# Tuning a minibinder against a bacterial MaoC family dehydratase

The target was a bacterial MaoC family dehydratase, possibly a single domain of the full protein. The binding site lay on a threonine-rich face of β-strands and the adjoining loops.

Target sequence: MPLNIGDTASRSKTITHEDVLAFAQASGDTNPVHLDDAYAASTRFGRRIAHGMLTGSLISAILGNDLPGPGTVYLGQEFKFKAPVFIGDTVTATVAVVNYRPDKRIATLRTTCTNQDGVLVLEGEAVVMTP

Starting binder, 93 residues: SAEERRRALEGARDLLRALKEKAPDAEIERAYNRFNARFRKIARSMPRETVVKQADLVNFYIGAKEKGKPLNGGRFAENMIELAEQLVRDLAQ

Computed backbone of the complex, before any changes:
Amino acid sequence: MPLNIGDTASRSKTITHEDVLAFAQASGDTNPVHLDDAYAASTRFGRRIAHGMLTGSLISAILGNDLPGPGTVYLGQEFKFKAPVFIGDTVTATVAVVNYRPDKRIATLRTTCTNQDGVLVLEGEAVVMTP
Amino acid sequence: SAEERRRALEGARDLLRALKEKAPDAEIERAYNRFNARFRKIARSMPRETVVKQADLVNFYIGAKEKGKPLNGGRFAENMIELAEQLVRDLAQ
């Protein structure tokens, strides 16, 4: 599959309680800020928030399924978590190719997530080996 | 090429103008699509930081469209204006 600098792919997902519970079960991250309403109400967030890594997992879905797609090997990722994601928020994740070494099959992608209100919630960069 | 870069700059200026003038969403969408297509032709010759700005523009545009938010007002429009201004400056150099 040809890969060009400037190629993009996006996914949107509404984050549900069930998503957060499944992520907690799979990852072992049972921090009560994600799971316990009373606990979360006492935090600066005021209500339960999604795991930052659950939000980041949308990036993995795009890389593995869409761009570069099947056969991609995830080599590295930097994330900066810019704002909380609450249960019920819809997150739009986008990846864009910003560098590509076809002789090495190494691509670098800008990775960003925004919520339904246009707030940047996650930014960073992925390095992958392409198929 | 220099011709392709000039066309991309024209596209960025058209998009910025439509956003700032609060044109109907359909006009902004057409300007976005034209600019995006032109930028894609020159992306490999642009500095990484300029490609990042275009990527961020794509994310805000897609986010607005996915949620039915106006392109000609609100936070999505403000973010797109800021990025389009930066892209015009980069392409004009």

Binder helix 3 lay across the strands, with helix 2 near target I5 and helix 4 against the loop spanning target Q116 to V119. All structures and outcomes here were computer predictions, not measurements. Each variant carried mutations in the binder and was compared with the current lead, initially the starting design.

## N36->D/I62->V

This variant ranked higher and became the current lead. I62, on helix 3, had packed on target T92, and the smaller valine reached both T92 and S10. Position 36, on helix 2, had no steady contact either way. Binder R40 also exchanged its salt bridge to target D7 for a hydrogen bond to T8. Valine may have fitted better, but neither mutation was tested alone.

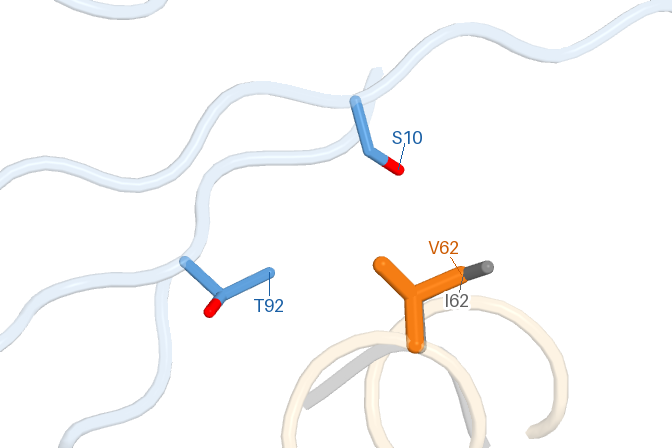
I62->V beside target S10 and T92, with the old side chain gray, the new one orange and target residues blue. Here and below, any dashes link polar atoms that lie close in one sampled model; the discussion ignores those that don't recur across predictions.

## R40->K/F60->Y/E82->K

Predicted affinity was higher, and all three mutations were carried forward. On helix 2, R40 had hydrogen-bonded to target T8 and the G6 backbone, whereas lysine simply packed on G6. Tyrosine kept the contact of F60 with target T114, and position 82, on helix 4, stayed clear of the target. These contacts did not explain the gain.

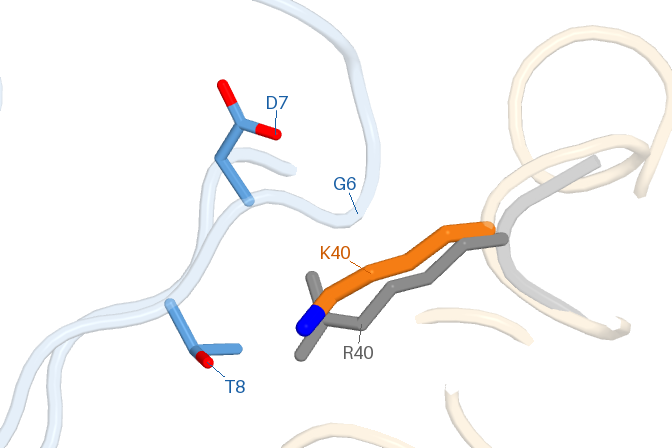
R40->K with target G6, D7 and T8.

## R44->P/R48->L/F60Y->W

This combination, which put tryptophan in place of the new Y60, was predicted to be severely damaging. No reliable bound arrangement emerged. Leucine could not replace the salt bridge from R48 to target E125, proline might have distorted helix 2, and tryptophan might have crowded target T114. The individual costs were unresolved.

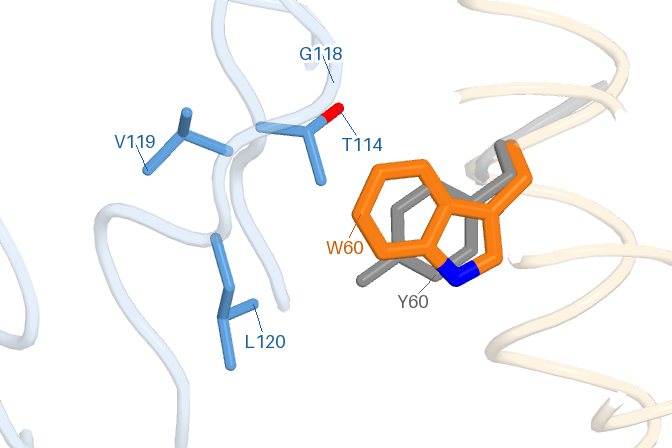
Y60->W near target T114, G118, V119 and L120.

## D56->E

The variant ranked lower and was dropped. D56, on helix 3, had formed a salt bridge with target R110. Glutamate only grazed that arginine, and binder A55 lost its contact with it too. Since the charge was unchanged, the extra methylene probably misplaced the carboxylate.

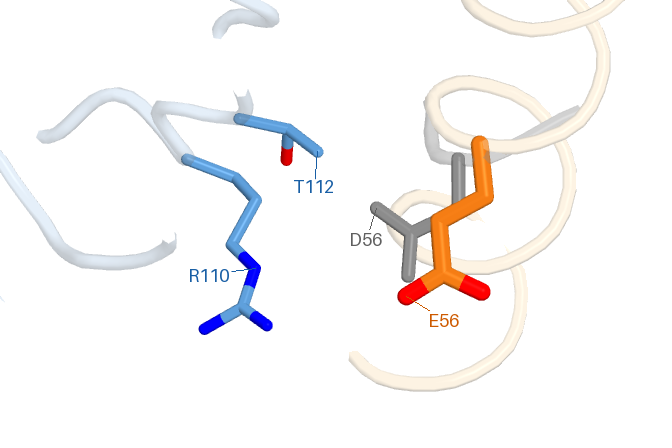
D56->E beside target R110 and T112.

## R44->L

Predicted affinity was lower. R44, on helix 2, had only brushed target I5, while leucine packed against it. That seemingly favorable hydrophobic pairing left the decline unexplained, and arginine was retained.

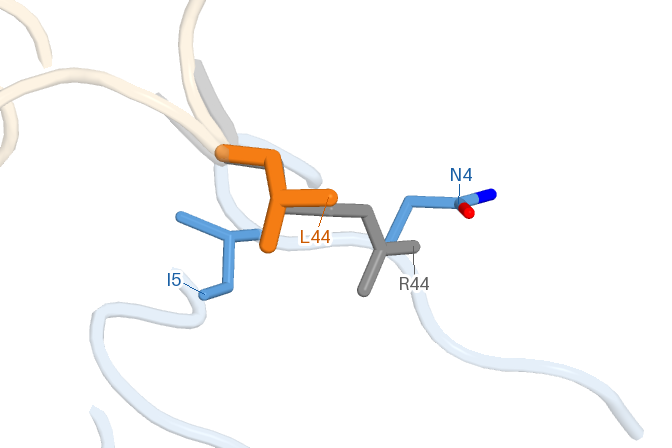
R44->L near target N4 and I5.

## V52->Q/A55->G/N59->Y

These helix 3 mutations ranked far lower, and the binder could not be placed with confidence. V52 and A55 had packed on target R110, while N59 had hydrogen-bonded to T94, T114 and the T92 backbone. Tyrosine was unlikely to reproduce that network, and glycine both removed a methyl group and tends to weaken helices.

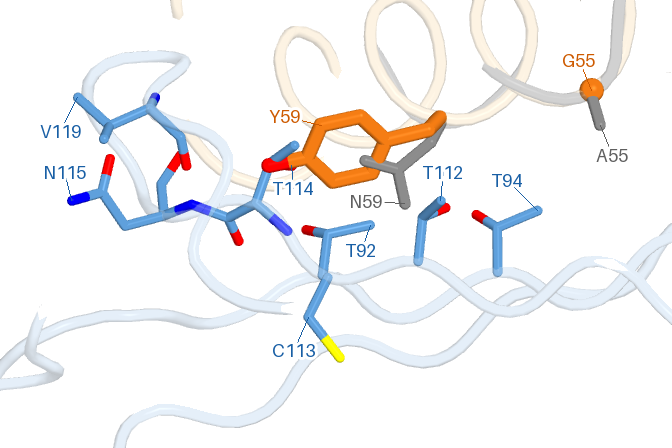
N59->Y and A55->G, overlaid on the earlier design's pose, with target T92, T94, T112 to N115 and V119.

## R44->A/V58->I

The pair was predicted to be tolerated, leaving the current lead in place. Alanine skimmed target I5 as arginine had. On helix 3, isoleucine preserved the packing of V58 on target T8, as suited a similar branched, nonpolar side chain.

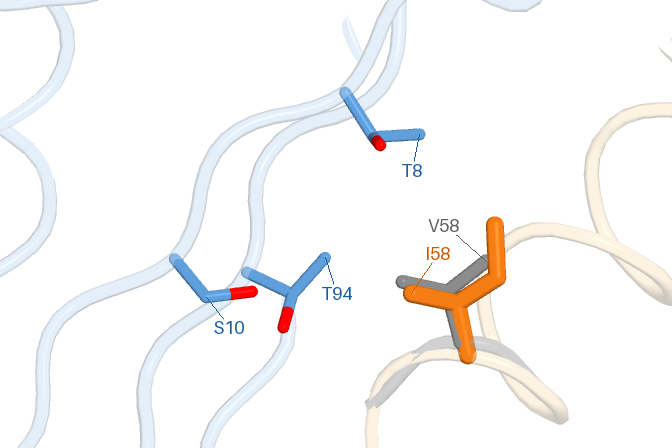
V58->I beside target T8, S10 and T94.

## V58->Q/E66->L

Predicted affinity fell sharply. Glutamine still packed on target T8 and added a hydrogen bond to it. Further along helix 3, E66 had rested on target S12, but leucine made only glancing contact with S12 and T92. Binder N59 traded its bond to the target T92 backbone for one to T112. Either mutation could have been responsible.

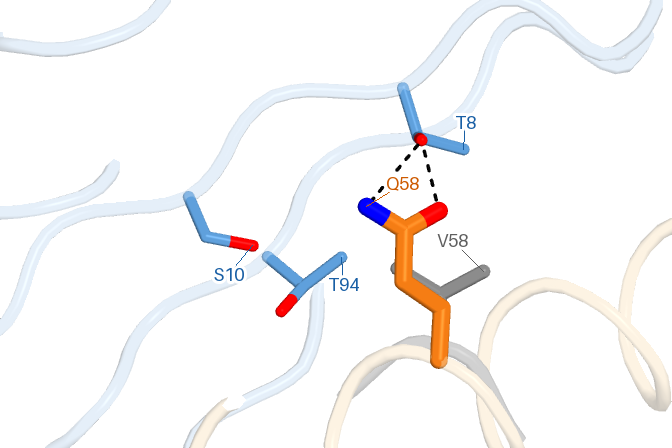
V58->Q with target T8, S10 and T94.

## V58->Y

This variant ranked about level and was not adopted. Tyrosine extended the packing from target T8 to A9 and T94, and binder V52 gained contact with V98. However, binder N59 shifted its hydrogen bonding from target T92 and T114 to T112, and binder V62 left T92. The broader packing may have offset those losses.

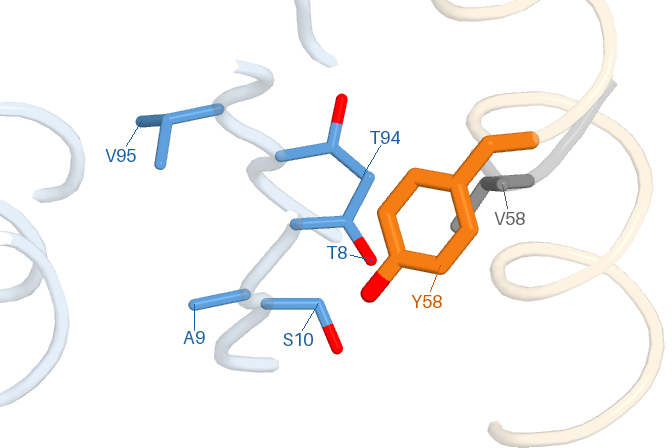
V58->Y among target T8, A9, S10, T94 and V95.

## V58->Q/V62->L/F76->Y

The three together ranked much lower. Glutamine stayed on target T8 and bonded to the G6 backbone, while leucine left S10 and T92 for T8. On helix 4, F76 had covered target Q116, D117 and G118, but tyrosine touched only G118. Binder N59 again swapped target T92 and T114 for T112, binder V51 lost I5, and binder D56 came near the like-charged E123. Such scattered changes suggested that the binder had shifted on the sheet.

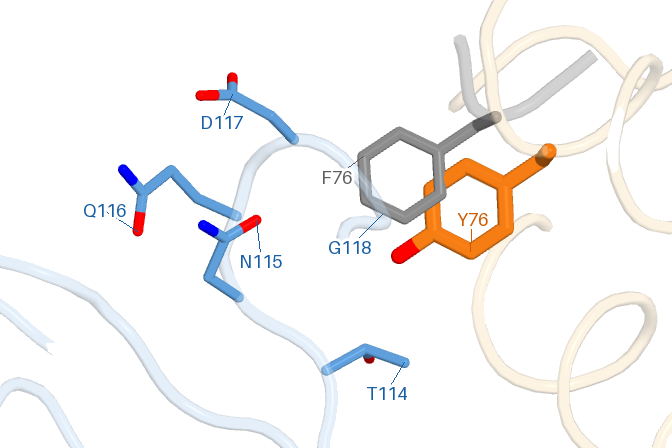
F76->Y against target residues T114 to G118.

## A43->V/R48->N/A55->R

This set was predicted to be highly damaging and gave no dependable model of the complex. A43 had sat against target I5, where valine demanded more room. Asparagine was uncharged and probably too short to replace R48 on target V98 and E125. Arginine at 55 put a positive charge where alanine had touched target R110. Any of these could have contributed.

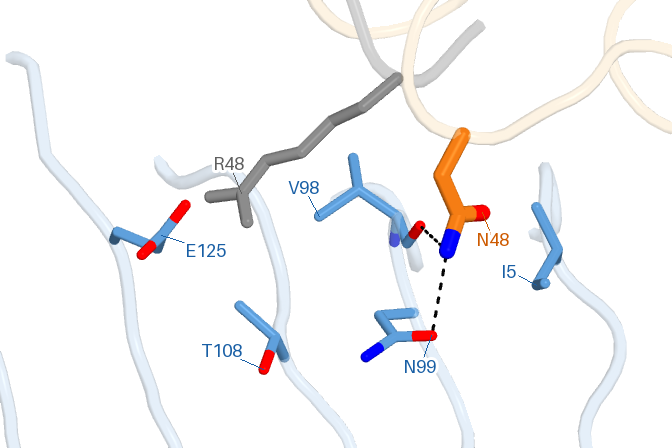
R48->N with target I5, V98, N99, T108 and E125.

## K67->N

This mutation was predicted to be advantageous and joined the current lead. K67, at the end of helix 3, had packed on target T90 and Q116 and hydrogen-bonded to T90. Asparagine kept the packing without the bond. A shorter, neutral side chain may have been easier to accommodate, although the contacts gave no clear reason.

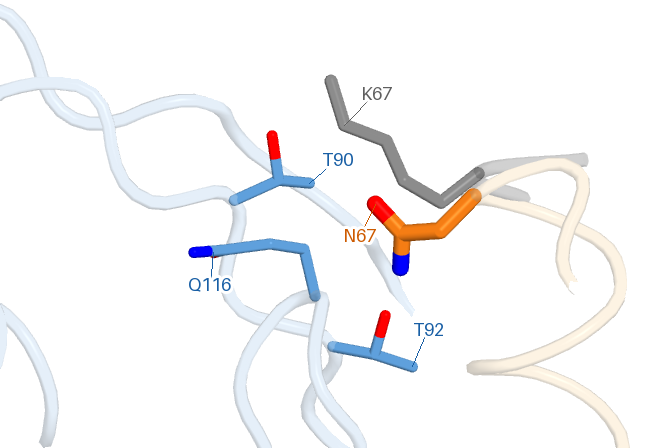
K67->N beside target T90, T92 and Q116.

## N59->K/K69->T

The variant ranked far lower. Lysine at 59 packed on target T112 and T114 but lost the asparagine's hydrogen bonds and brought positive charge near R110. In the binder loop, threonine gave up the salt bridge from K69 to target D117 and only grazed Q116. Binder A55, Y60 and V62 also lost packing, though E66 gained a hydrogen bond to target S12.

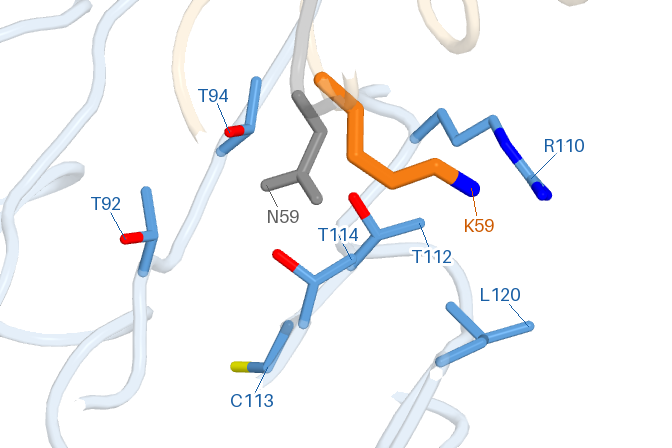
N59->K with target T92, T94, R110, T112 to T114 and L120.

## N59->D/R75->G

Predicted affinity was much lower. Aspartate kept hydrogen bonds to target T94 and T114 but not to the T92 backbone, plausibly because it lacked the amide's donor group. On helix 4, R75 had bonded to the target D117 backbone and packed on G118 and V119. Glycine did none of this, so both mutations were suspects.

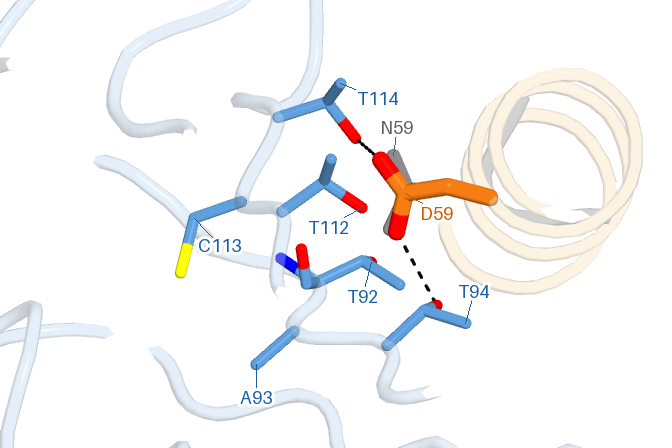
N59->D among target T92 to T94 and T112 to T114.

## N59->K

Alone, this mutation ranked lower. The hydrogen bonds of N59 again disappeared, lysine approached target R110, and binder A55, Y60 and V62 lost packing. New contacts from binder V52, D56 and E66 evidently did not compensate. The decline was milder than with K69->T included, suggesting that the salt bridge to target D117 had value of its own.

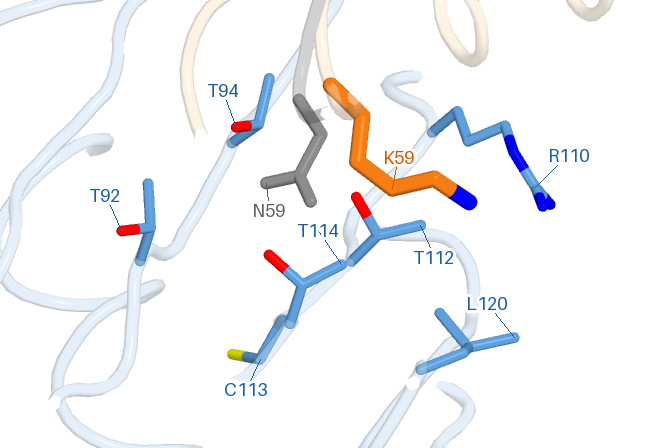
N59->K near target T92, T94, R110, T112 to T114 and L120.

## A43->S/V58->S

The two serines were predicted to be damaging and were discarded. S43 kept alanine's packing on target I5 and added a bond to its backbone. S58 hardly reached target T8, and binder N59 stopped packing on T114. Lost nonpolar bulk at 58 was a plausible, but not isolated, cause.

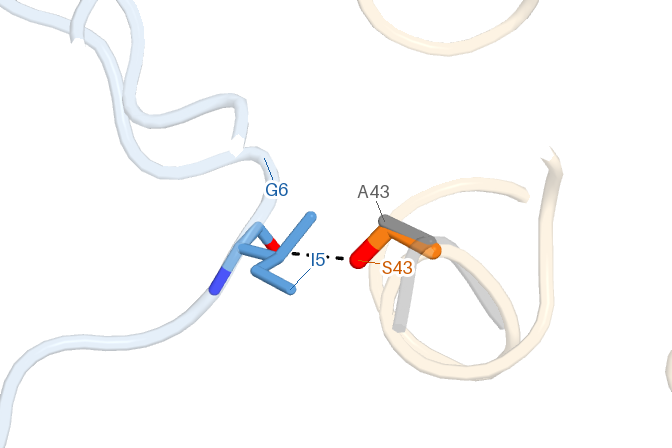
A43->S beside target I5 and G6.

## The final design

The best design was the K67->N variant, which carried N36->D/R40->K/F60->Y/I62->V/K67->N/E82->K. It ranked far higher than the start, with a confidently predicted interface.

Final sequence: SAEERRRALEGARDLLRALKEKAPDAEIERAYNRFDARFKKIARSMPRETVVKQADLVNYYVGAKENGKPLNGGRFAENMIKLAEQLVRDLAQ

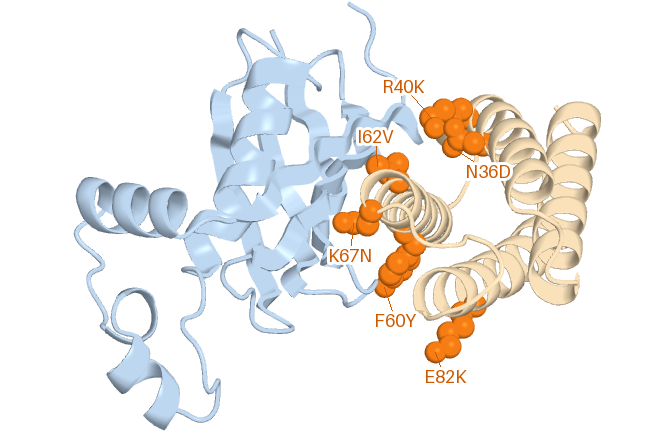
The final complex, with the target pale blue, the binder pale orange and side chains that differ from the start as orange spheres.

## What this target wants from a binder

The predictions favored a helix 3 with N59 hydrogen-bonded among target T92, T94 and T114, and the short acid D56 paired with target R110. Around them, the best design placed compact nonpolar residues at binder 43, 51, 52, 55 and 62, an aromatic ring at 60 and a neutral amide at 67. Position 58 accepted valine, isoleucine or tyrosine against target T8, whereas variants with glutamine or serine there ranked lower.

At the edges, the favored design kept binder R48 on target E125, K69 on D117, and R75, F76 and N79 along the loop around target G118. Support for these came only from combined mutations or, for N79, from the modelled contact alone.

The predictions argued against lengthening D56, putting leucine at 44 and bringing positive charge near target R110. Every variant with a new helical glycine or proline also ranked far lower, though always alongside other mutations. Added hydrogen bonds or packing did not by themselves guarantee higher predicted affinity.